# A helical minibinder against ferrous iron transporter A

The target is ferrous iron transporter A from Pantoea; the sequence used here may cover only one domain of the protein.

Target sequence: MLIKPGSQWRITGFRSDLSELFRRKLLSLGFVPGAVIDIVRFAPLGDPAEVRLSHSSYALRKAELAMLRLEAVDGGEQA

The binder is a minibinder of 84 residues.

Starting sequence: SMAEEIELYFRLLPKAFSTFGASEEEVREMYEAFVNYYGPDSLPLALRIFDRRLRRVEHRVNPEARRELEEFRRLLEEGIRRAQ

In silico complex, binder last:
């Protein structure tokens, strides 16, 4: 599934191979099931990605972003 | 421009390391991807941009992230030497 800049996603869970330490860190920052994230941009290499959650900006490496189970938010913006 | 792209990369790199940290192998892999994408001729420019960006935030990053950034810098310096 291709994640594009400007897209919005809902977290549905985490992959099972995410370490417990990283899971707890994500949860402590608010990356919880049900939370909505905006993909702001990718660095030119496609890694890391700038991600907005609530009013804060984070940078997730491609491997870390891949550990989130995501579904597209019904925002209606396709253009 | 390449310089603007590298600037963005080094703006985001400290944030990425501050969130989860990175093993020495992971830092090296990121460096290798960087040099593969931009070429070794980019490395003197990359080091200058790296130092300018990091000087602005060096006291704000946690100690683990600082060590990881310094490892990336070491790899940049080594790459410049190898290209000479």
């Amino acid at each position: 599934m291709l994640i594009k800049p400007g897209s919005q996603w809902r977290i549905t869970g985490f992959r099972s191979d995410l370490s417990e330490l990283f899971r707890r860190k994500l949860l402590s920052l608010g990356f919880v099931p049900g939370a909505v994230i905006d993909i702001v941009r990718f660095a030119p290499l496609g890694d890391p990605a700038e991600v907005r959650l609530s009013h804060s900006s984070y940078a997730l490496r491609k491997a870390e972003l891949a550990m989130l189970r995501l579904e597209a938010v019904d925002g209606g913006e396709q253009a | 421009s390449m310089a603007e792209e590298i600037e963005l990369y080094f703006r985001l790199l400290p944030k990425a390391f501050s969130t989860f940290g990175a093993s020495e192998e992971e830092v090296r892999e990121m460096y290798e991807a960087f040099v593969n994408y931009y070429g070794p001729d980019s490395l003197p420019l990359a080091l200058r941009i790296f130092d300018r960006r990091l000087r602005r935030v060096e006291h704000r990053v946690n100690p683990e992230a600082r060590r990881e950034l310094e490892e990336f810098r070491r790899l940049l310096e080594e790459g410049i030497r190898r290209a000479q």

The site on the target spans strands, loops and helices. One stretch presents nonpolar Ala43, Pro44, Leu45 and Pro48 among charged Arg41, Asp47 and Glu50. A strand from Ser57 to Leu60 leads into Arg61, and nearby helices add Phe22, Lys25, Leu26, Leu29 and Glu64. The binder meets this surface with its first two helices and the loop between them.

Every structure and effect on binding here is a computed prediction, presumably a reasonable guess, and none is measured. Each mutant is made from the best design so far, called the template, and compared with it. The starting design is the first template.

## Around the target's Ser57 to Arg61

The first mutant swaps binder Met30 to Arg in the second helix, where the methionine rests against target Arg61. Predicted binding is greatly reduced, and the template keeps Met30. The mutant has no reliable placement on the target. The new positive charge would lie near both target Arg61, which could repel it, and Asp47, which could attract it, so the cause of the loss in this template is uncertain.

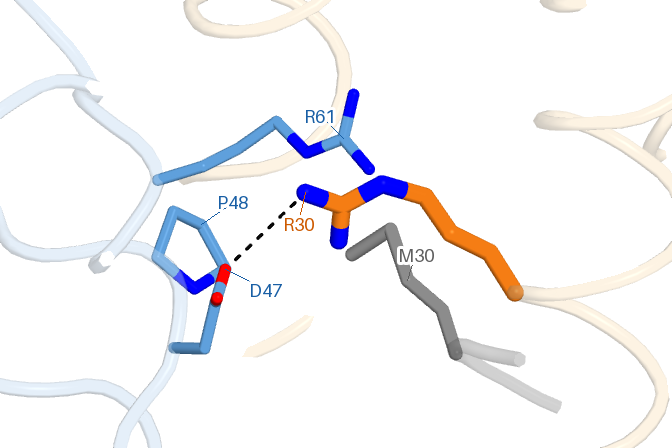
Binder Met30 to Arg near target Asp47, Pro48 and Arg61, with the old side chain gray, the new one orange and target residues blue. Only one of the repeated predictions is pictured each time, with dashes for its possible hydrogen bonds; the text counts only contacts that most of the models share.

Binder Lys15, in the first helix, hydrogen-bonds to the backbone of target Ser57. With the swap Lys15 to Ala, computed binding goes down, so the lysine stays. No dependable bound structure emerges. Alanine has neither the reach nor the amino group of lysine, and probably offers the target strand less to hold.

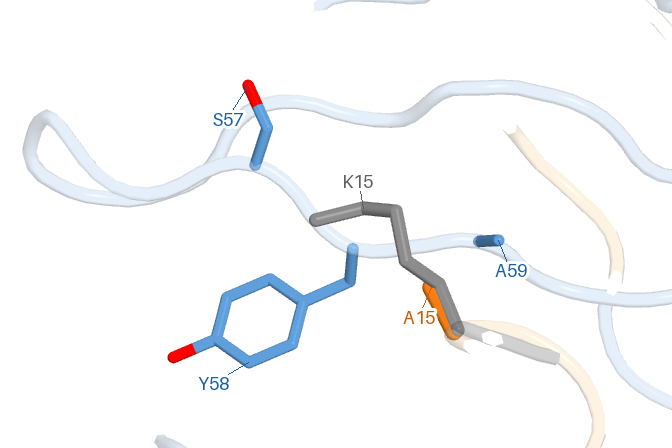
Binder Lys15 to Ala beside target Ser57, Tyr58 and Ala59.

Next comes binder Thr19 to Met, at a position that only grazes target Lys25, Leu29 and Ala59. This mutant is expected to be a much weaker binder and is set aside. Its position on the target is unresolved. Light contact need not mean spare room, and the longer methionine may not fit.

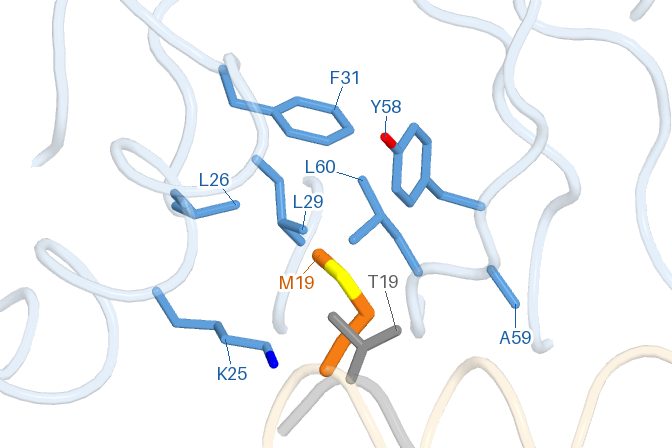
Binder Thr19 to Met among target Lys25, Leu26, Leu29, Phe31, Tyr58, Ala59 and Leu60.

The swap Leu12 to Phe alters a binder residue that nestles against target Ala43, Pro48 and Glu50. Computed binding goes down sharply, and Leu12 is retained. The new contacts cannot be read with confidence, but a rigid aromatic ring is plausibly too bulky for the space that leucine fills.

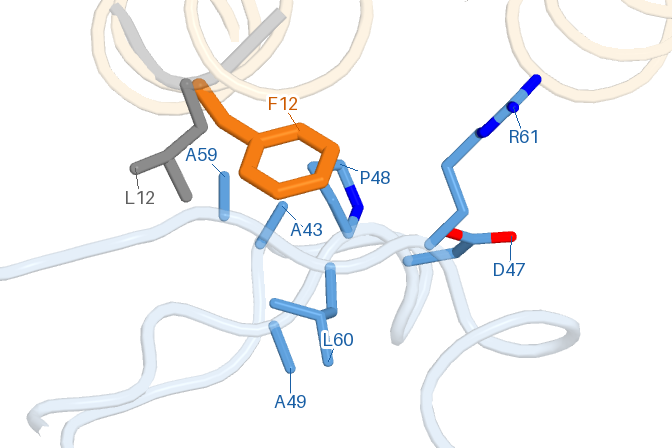
Binder Leu12 to Phe, overlaid on the template's pose, near target Ala43, Pro48, Ala59 and Arg61.

A double mutant combines binder Lys15 to Thr with Ala16 to Met. The lysine bonds to the backbone of target Ser57, and the alanine lies against target Pro48. Predicted binding is strongly reduced, and neither swap is kept. There is no trustworthy complex to inspect. Lost reach at position 15 and crowding at position 16 could both contribute.

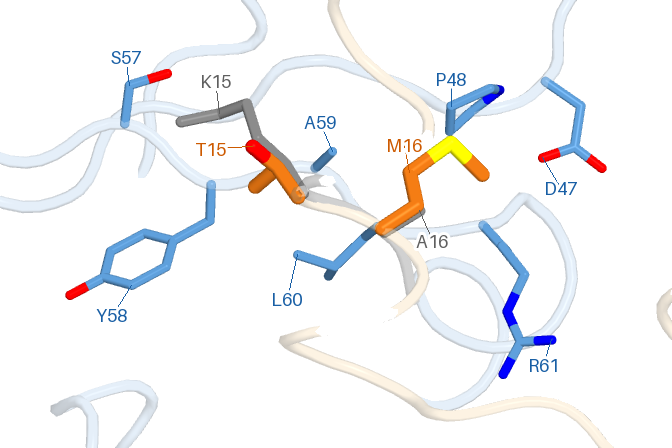
Binder Lys15 to Thr and Ala16 to Met, overlaid on the template's pose, with target Asp47, Pro48 and Ser57 to Arg61.

## The binder's first helix and the loop after it

Binder Lys15 to Ser is paired with Ala22 to Tyr, changing the partner of target Ser57 and a loop residue that brushes target Arg61. A far weaker binder is expected, so the template stands. The mutant finds no well-defined bound position. Shortening Lys15 again accompanies a loss, although the large tyrosine may share the blame.

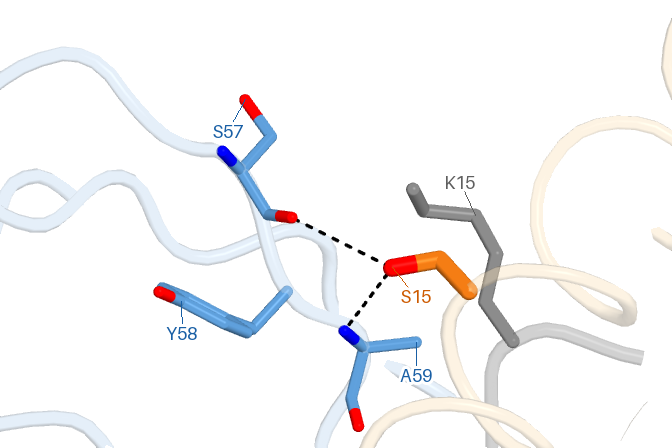
Binder Lys15 to Ser beside target Ser57, Tyr58 and Ala59.

Binder Phe20 sits among target Phe22, Lys25, Leu26, Leu60 and Glu64. On swapping Phe20 to Ile, computed binding goes down steeply, and the phenylalanine stays. How this mutant would dock is unclear. Isoleucine is also hydrophobic, but it is smaller and branches close to the backbone, which suggests that this patch needs the reach and broad face of the ring.

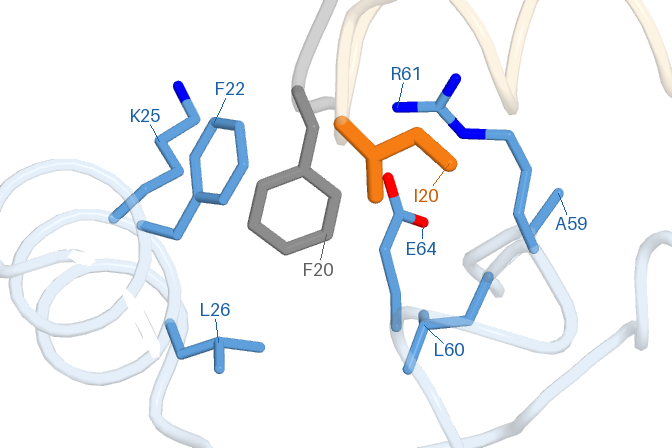
Binder Phe20 to Ile, overlaid on the template's pose, among target Phe22, Lys25, Leu26, Leu60 and Glu64.

Another mutant joins binder Pro14 to Met, in the first helix, with binder Asp41 to Ser, in the third. Neither original residue has lasting contact with the target. Predicted binding is improved, and both swaps enter the template.

The new side chains make no lasting contact either, but other binder residues shift: Ala16 moves from target Pro48 to Ala59, Phe20 reaches target Leu29, and Met30 meets target Pro48. Proline cannot donate a helical backbone hydrogen bond, so replacing it may let the first helix settle differently. The two swaps are not tested apart, however, and neither can take sole credit.

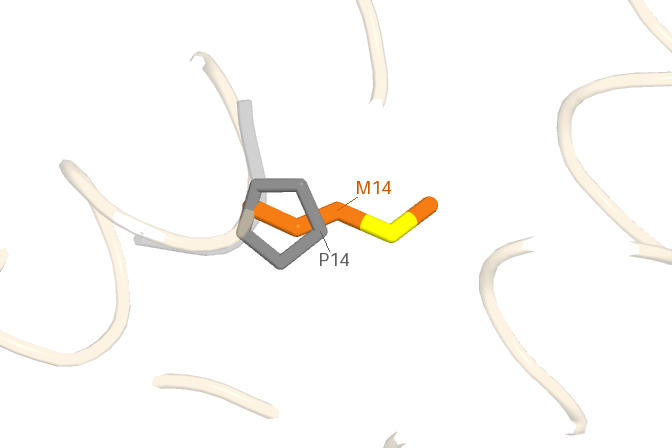
Binder Pro14 to Met, with no target residue near enough to draw.

Binder Phe17 to Tyr comes together with Gly21 to Ser. Phe17 skims target Arg61, while Gly21 hydrogen-bonds to it through the backbone. Predicted binding is essentially unchanged, and the pair is not adopted. Ser21 preserves the bond, Tyr17 leans on Arg61, and binder Phe20 adds a backbone hydrogen bond to it. Binder Glu26 loses its salt bridge to the same arginine, and packing shifts elsewhere, so gains and losses may cancel.

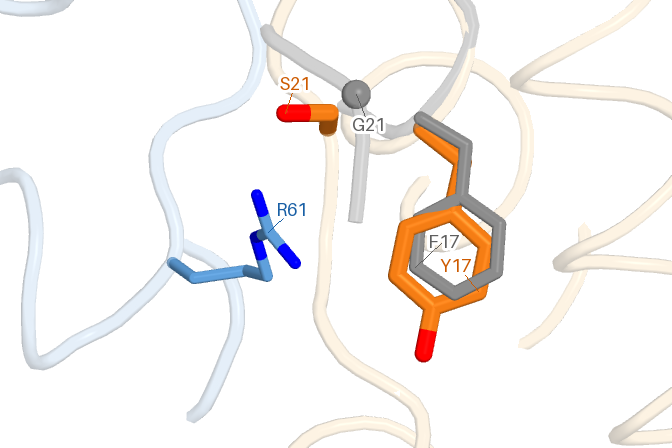
Binder Phe17 to Tyr and Gly21 to Ser around target Arg61.

## The binder's second helix and the target's loops

Binder Tyr37 lies against target Leu45, and the next swap is Tyr37 to Lys. Computed binding goes up, making this mutant the template. Lys37 still contacts Leu45, presumably through the hydrocarbon part of its side chain, while binder Tyr38 loses its packing there. No new salt bridge appears, and the contacts do not explain the gain.

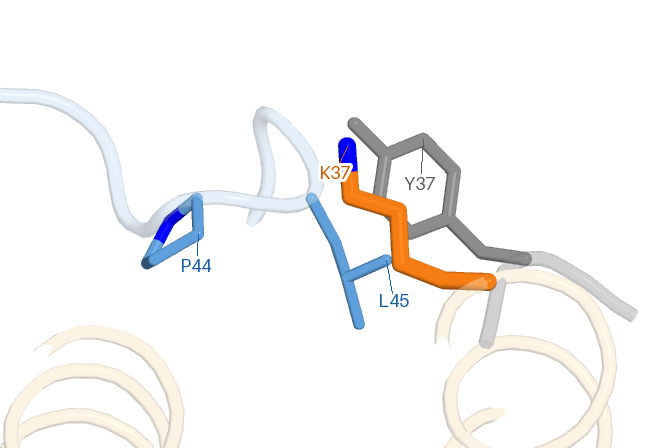
Binder Tyr37 to Lys beside target Pro44 and Leu45.

Binder Met30 to Arg is now made in the updated template, where the methionine touches target Pro48. Predicted binding is greatly improved, and Arg30 is carried forward. It forms a salt bridge with target Asp47 and lies against target Arg61 despite their like charges. Binder Tyr9 also gains contact with target Pro44.

Arginines can stack against one another, particularly with an acidic group nearby, so the attraction to Asp47 plausibly outweighs the repulsion. The same swap has the opposite predicted effect in the starting design. The two templates differ only at positions 14, 37 and 41, and some or all of those changes may seat the binder so that Arg30 can reach its partner.

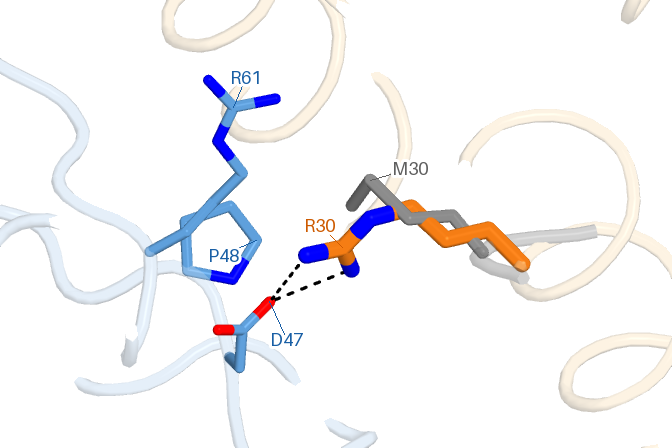
Binder Met30 to Arg with target Asp47, Pro48 and Arg61.

## Near the target's Arg41 and Glu50

Binder Arg11 forms a salt bridge with target Glu50 but also sits close to the positive target Arg41. Swapping Arg11 to Lys leaves predicted binding about the same, and the template is retained. Lys11 has no persistent target contact, so an attraction and a repulsion may be disappearing together.

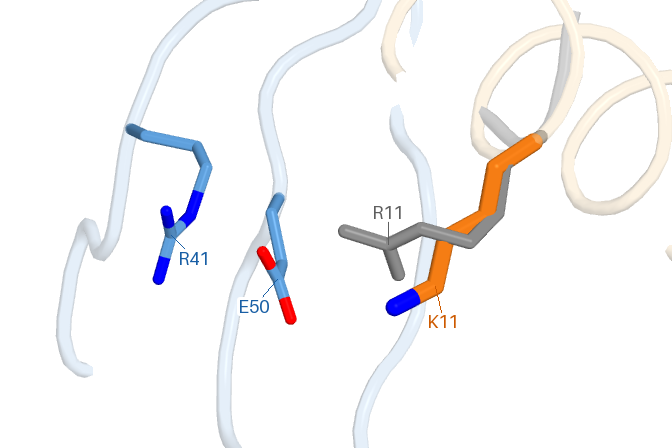
Binder Arg11 to Lys near target Arg41 and Glu50.

Binder Arg11 to Ala removes the charge facing target Arg41 and Glu50 altogether. Computed binding hardly moves, and Arg11 remains. Ala11 makes no steady contact, which suggests that this position contributes little on balance. Binder Lys15 also loses its bond to the backbone of target Ser57, so the value of that lysine probably goes beyond this one bond.

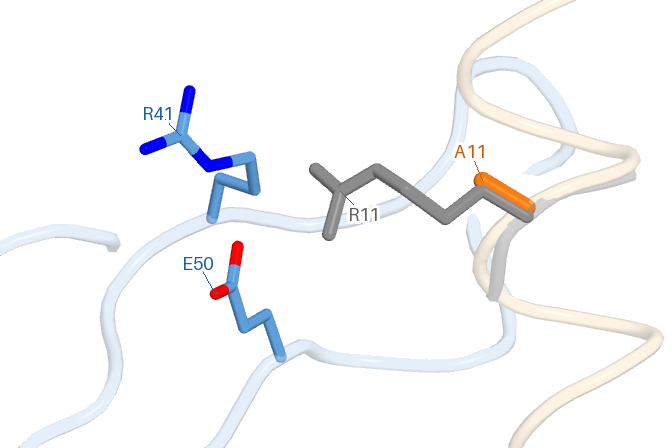
Binder Arg11 to Ala near target Arg41 and Glu50.

The next mutant combines binder Leu12 to Phe with Ala33 to Asp. Leu12 now contacts target Ala43, Pro48, Glu50 and Ala59, while Ala33 just reaches target Leu45. The mutant is expected to bind much more weakly and is dropped.

Phe12 gives up target Ala59 and touches Arg41 and Phe42, while Asp33 remains in slight contact with Leu45. Binder Leu8, Arg11 and Lys15 lose interactions with target Arg41, Glu50 and Tyr58, respectively. The ring seems to disturb the fit along the helix, in line with the earlier single swap, though a charge beside nonpolar Leu45 may add to the cost.

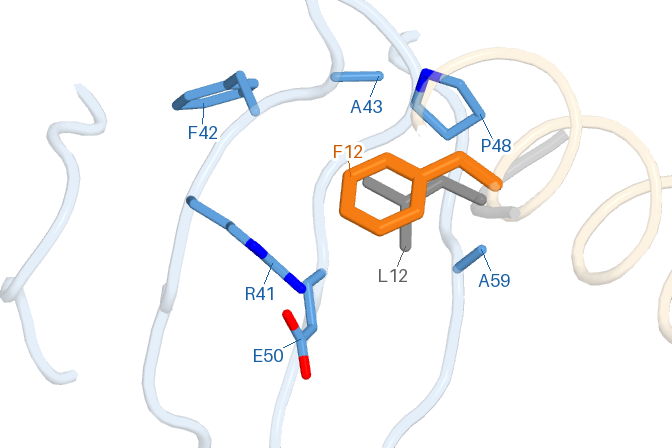
Binder Leu12 to Phe among target Arg41, Phe42, Ala43, Pro48, Glu50 and Ala59.

## Beside the target's Arg61 and Pro44

Binder Gly21 to Glu is paired with Tyr38 to Met. The glycine has a backbone hydrogen bond to target Arg61, and the tyrosine lightly touches target Pro44. Predicted binding is heavily reduced, leaving the template as it is.

Both contacts survive, but Glu21 gains no salt bridge with Arg61. Binder Leu12 and Ala16 lose their packing against target Ala59 and Arg61, respectively, and Lys15 loses its bond to the backbone of target Ser57. The first helix may be shifting off the strand, and either swap could be responsible.

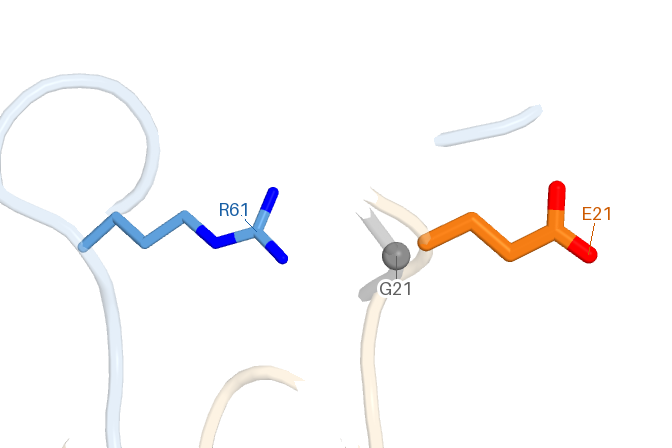
Binder Gly21 to Glu beside target Arg61.

Binder Glu5 to Asp is combined with Arg11 to Lys. Glu5 rests on target Pro44, and Arg11 faces target Arg41 and Glu50. Computed binding stays roughly level, and neither swap is taken up. Asp5 still reaches Pro44, Lys11 has no lasting contact, and binder Lys15 loses its packing against target Tyr58. The shorter acid appears adequate at this edge.

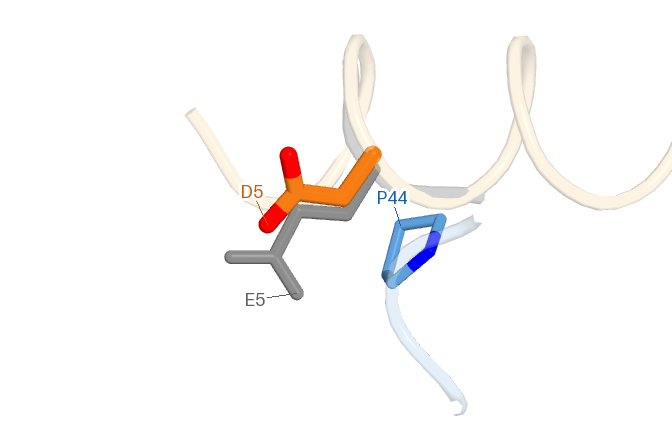
Binder Glu5 to Asp beside target Pro44.

## The whole interface

The best design overall carries Pro14 to Met, Met30 to Arg, Tyr37 to Lys and Asp41 to Ser. It is expected to be a much stronger binder than the starting design, and its interface is predicted with confidence.

Final sequence: SMAEEIELYFRLLMKAFSTFGASEEEVRERYEAFVNKYGPSSLPLALRIFDRRLRRVEHRVNPEARRELEEFRRLLEEGIRRAQ

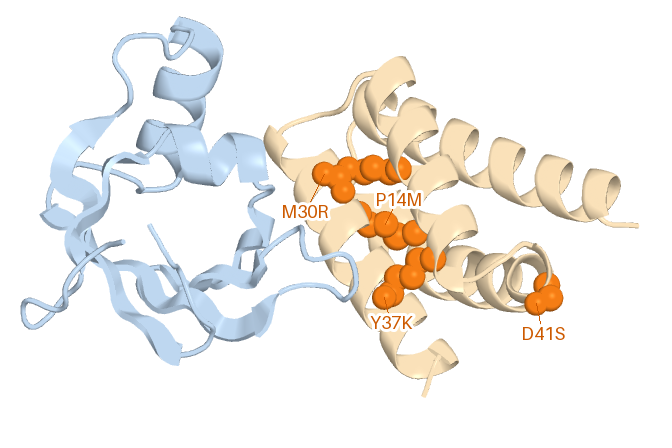
The final complex, with the target pale blue, the binder pale orange and the side chains that differ from the start as orange spheres.

The predictions favor a closely fitted first helix on the binder. Leu12 supplies a medium aliphatic side chain for target Ala43, Pro48, Glu50 and Ala59, and Phe20 supplies an aromatic ring for target Lys25, Leu26, Leu29, Leu60 and Glu64. Between them, the long Lys15 lies along target Ser57 to Ala59, and the small Ala16 fits against Ala59 and Arg61. Binder position 11 tolerates lysine or alanine, and position 5 accepts either acid.

Target Arg61 is held by the backbone of binder Gly21 and a salt bridge from Glu26. The predictions prefer lysine to tyrosine at binder position 37, over target Pro44 and Leu45. They favor Arg30 opposite target Asp47 in the design that already has Met14, Lys37 and Ser41, but not in the starting design.

The predictions argue against a ring at binder position 12, methionine at 19, isoleucine at 20 and a short side chain at 15. Binder Met16, Glu21, Tyr22, Asp33 and Met38 also call for caution, although each appears only in a double mutant and its own effect is unknown.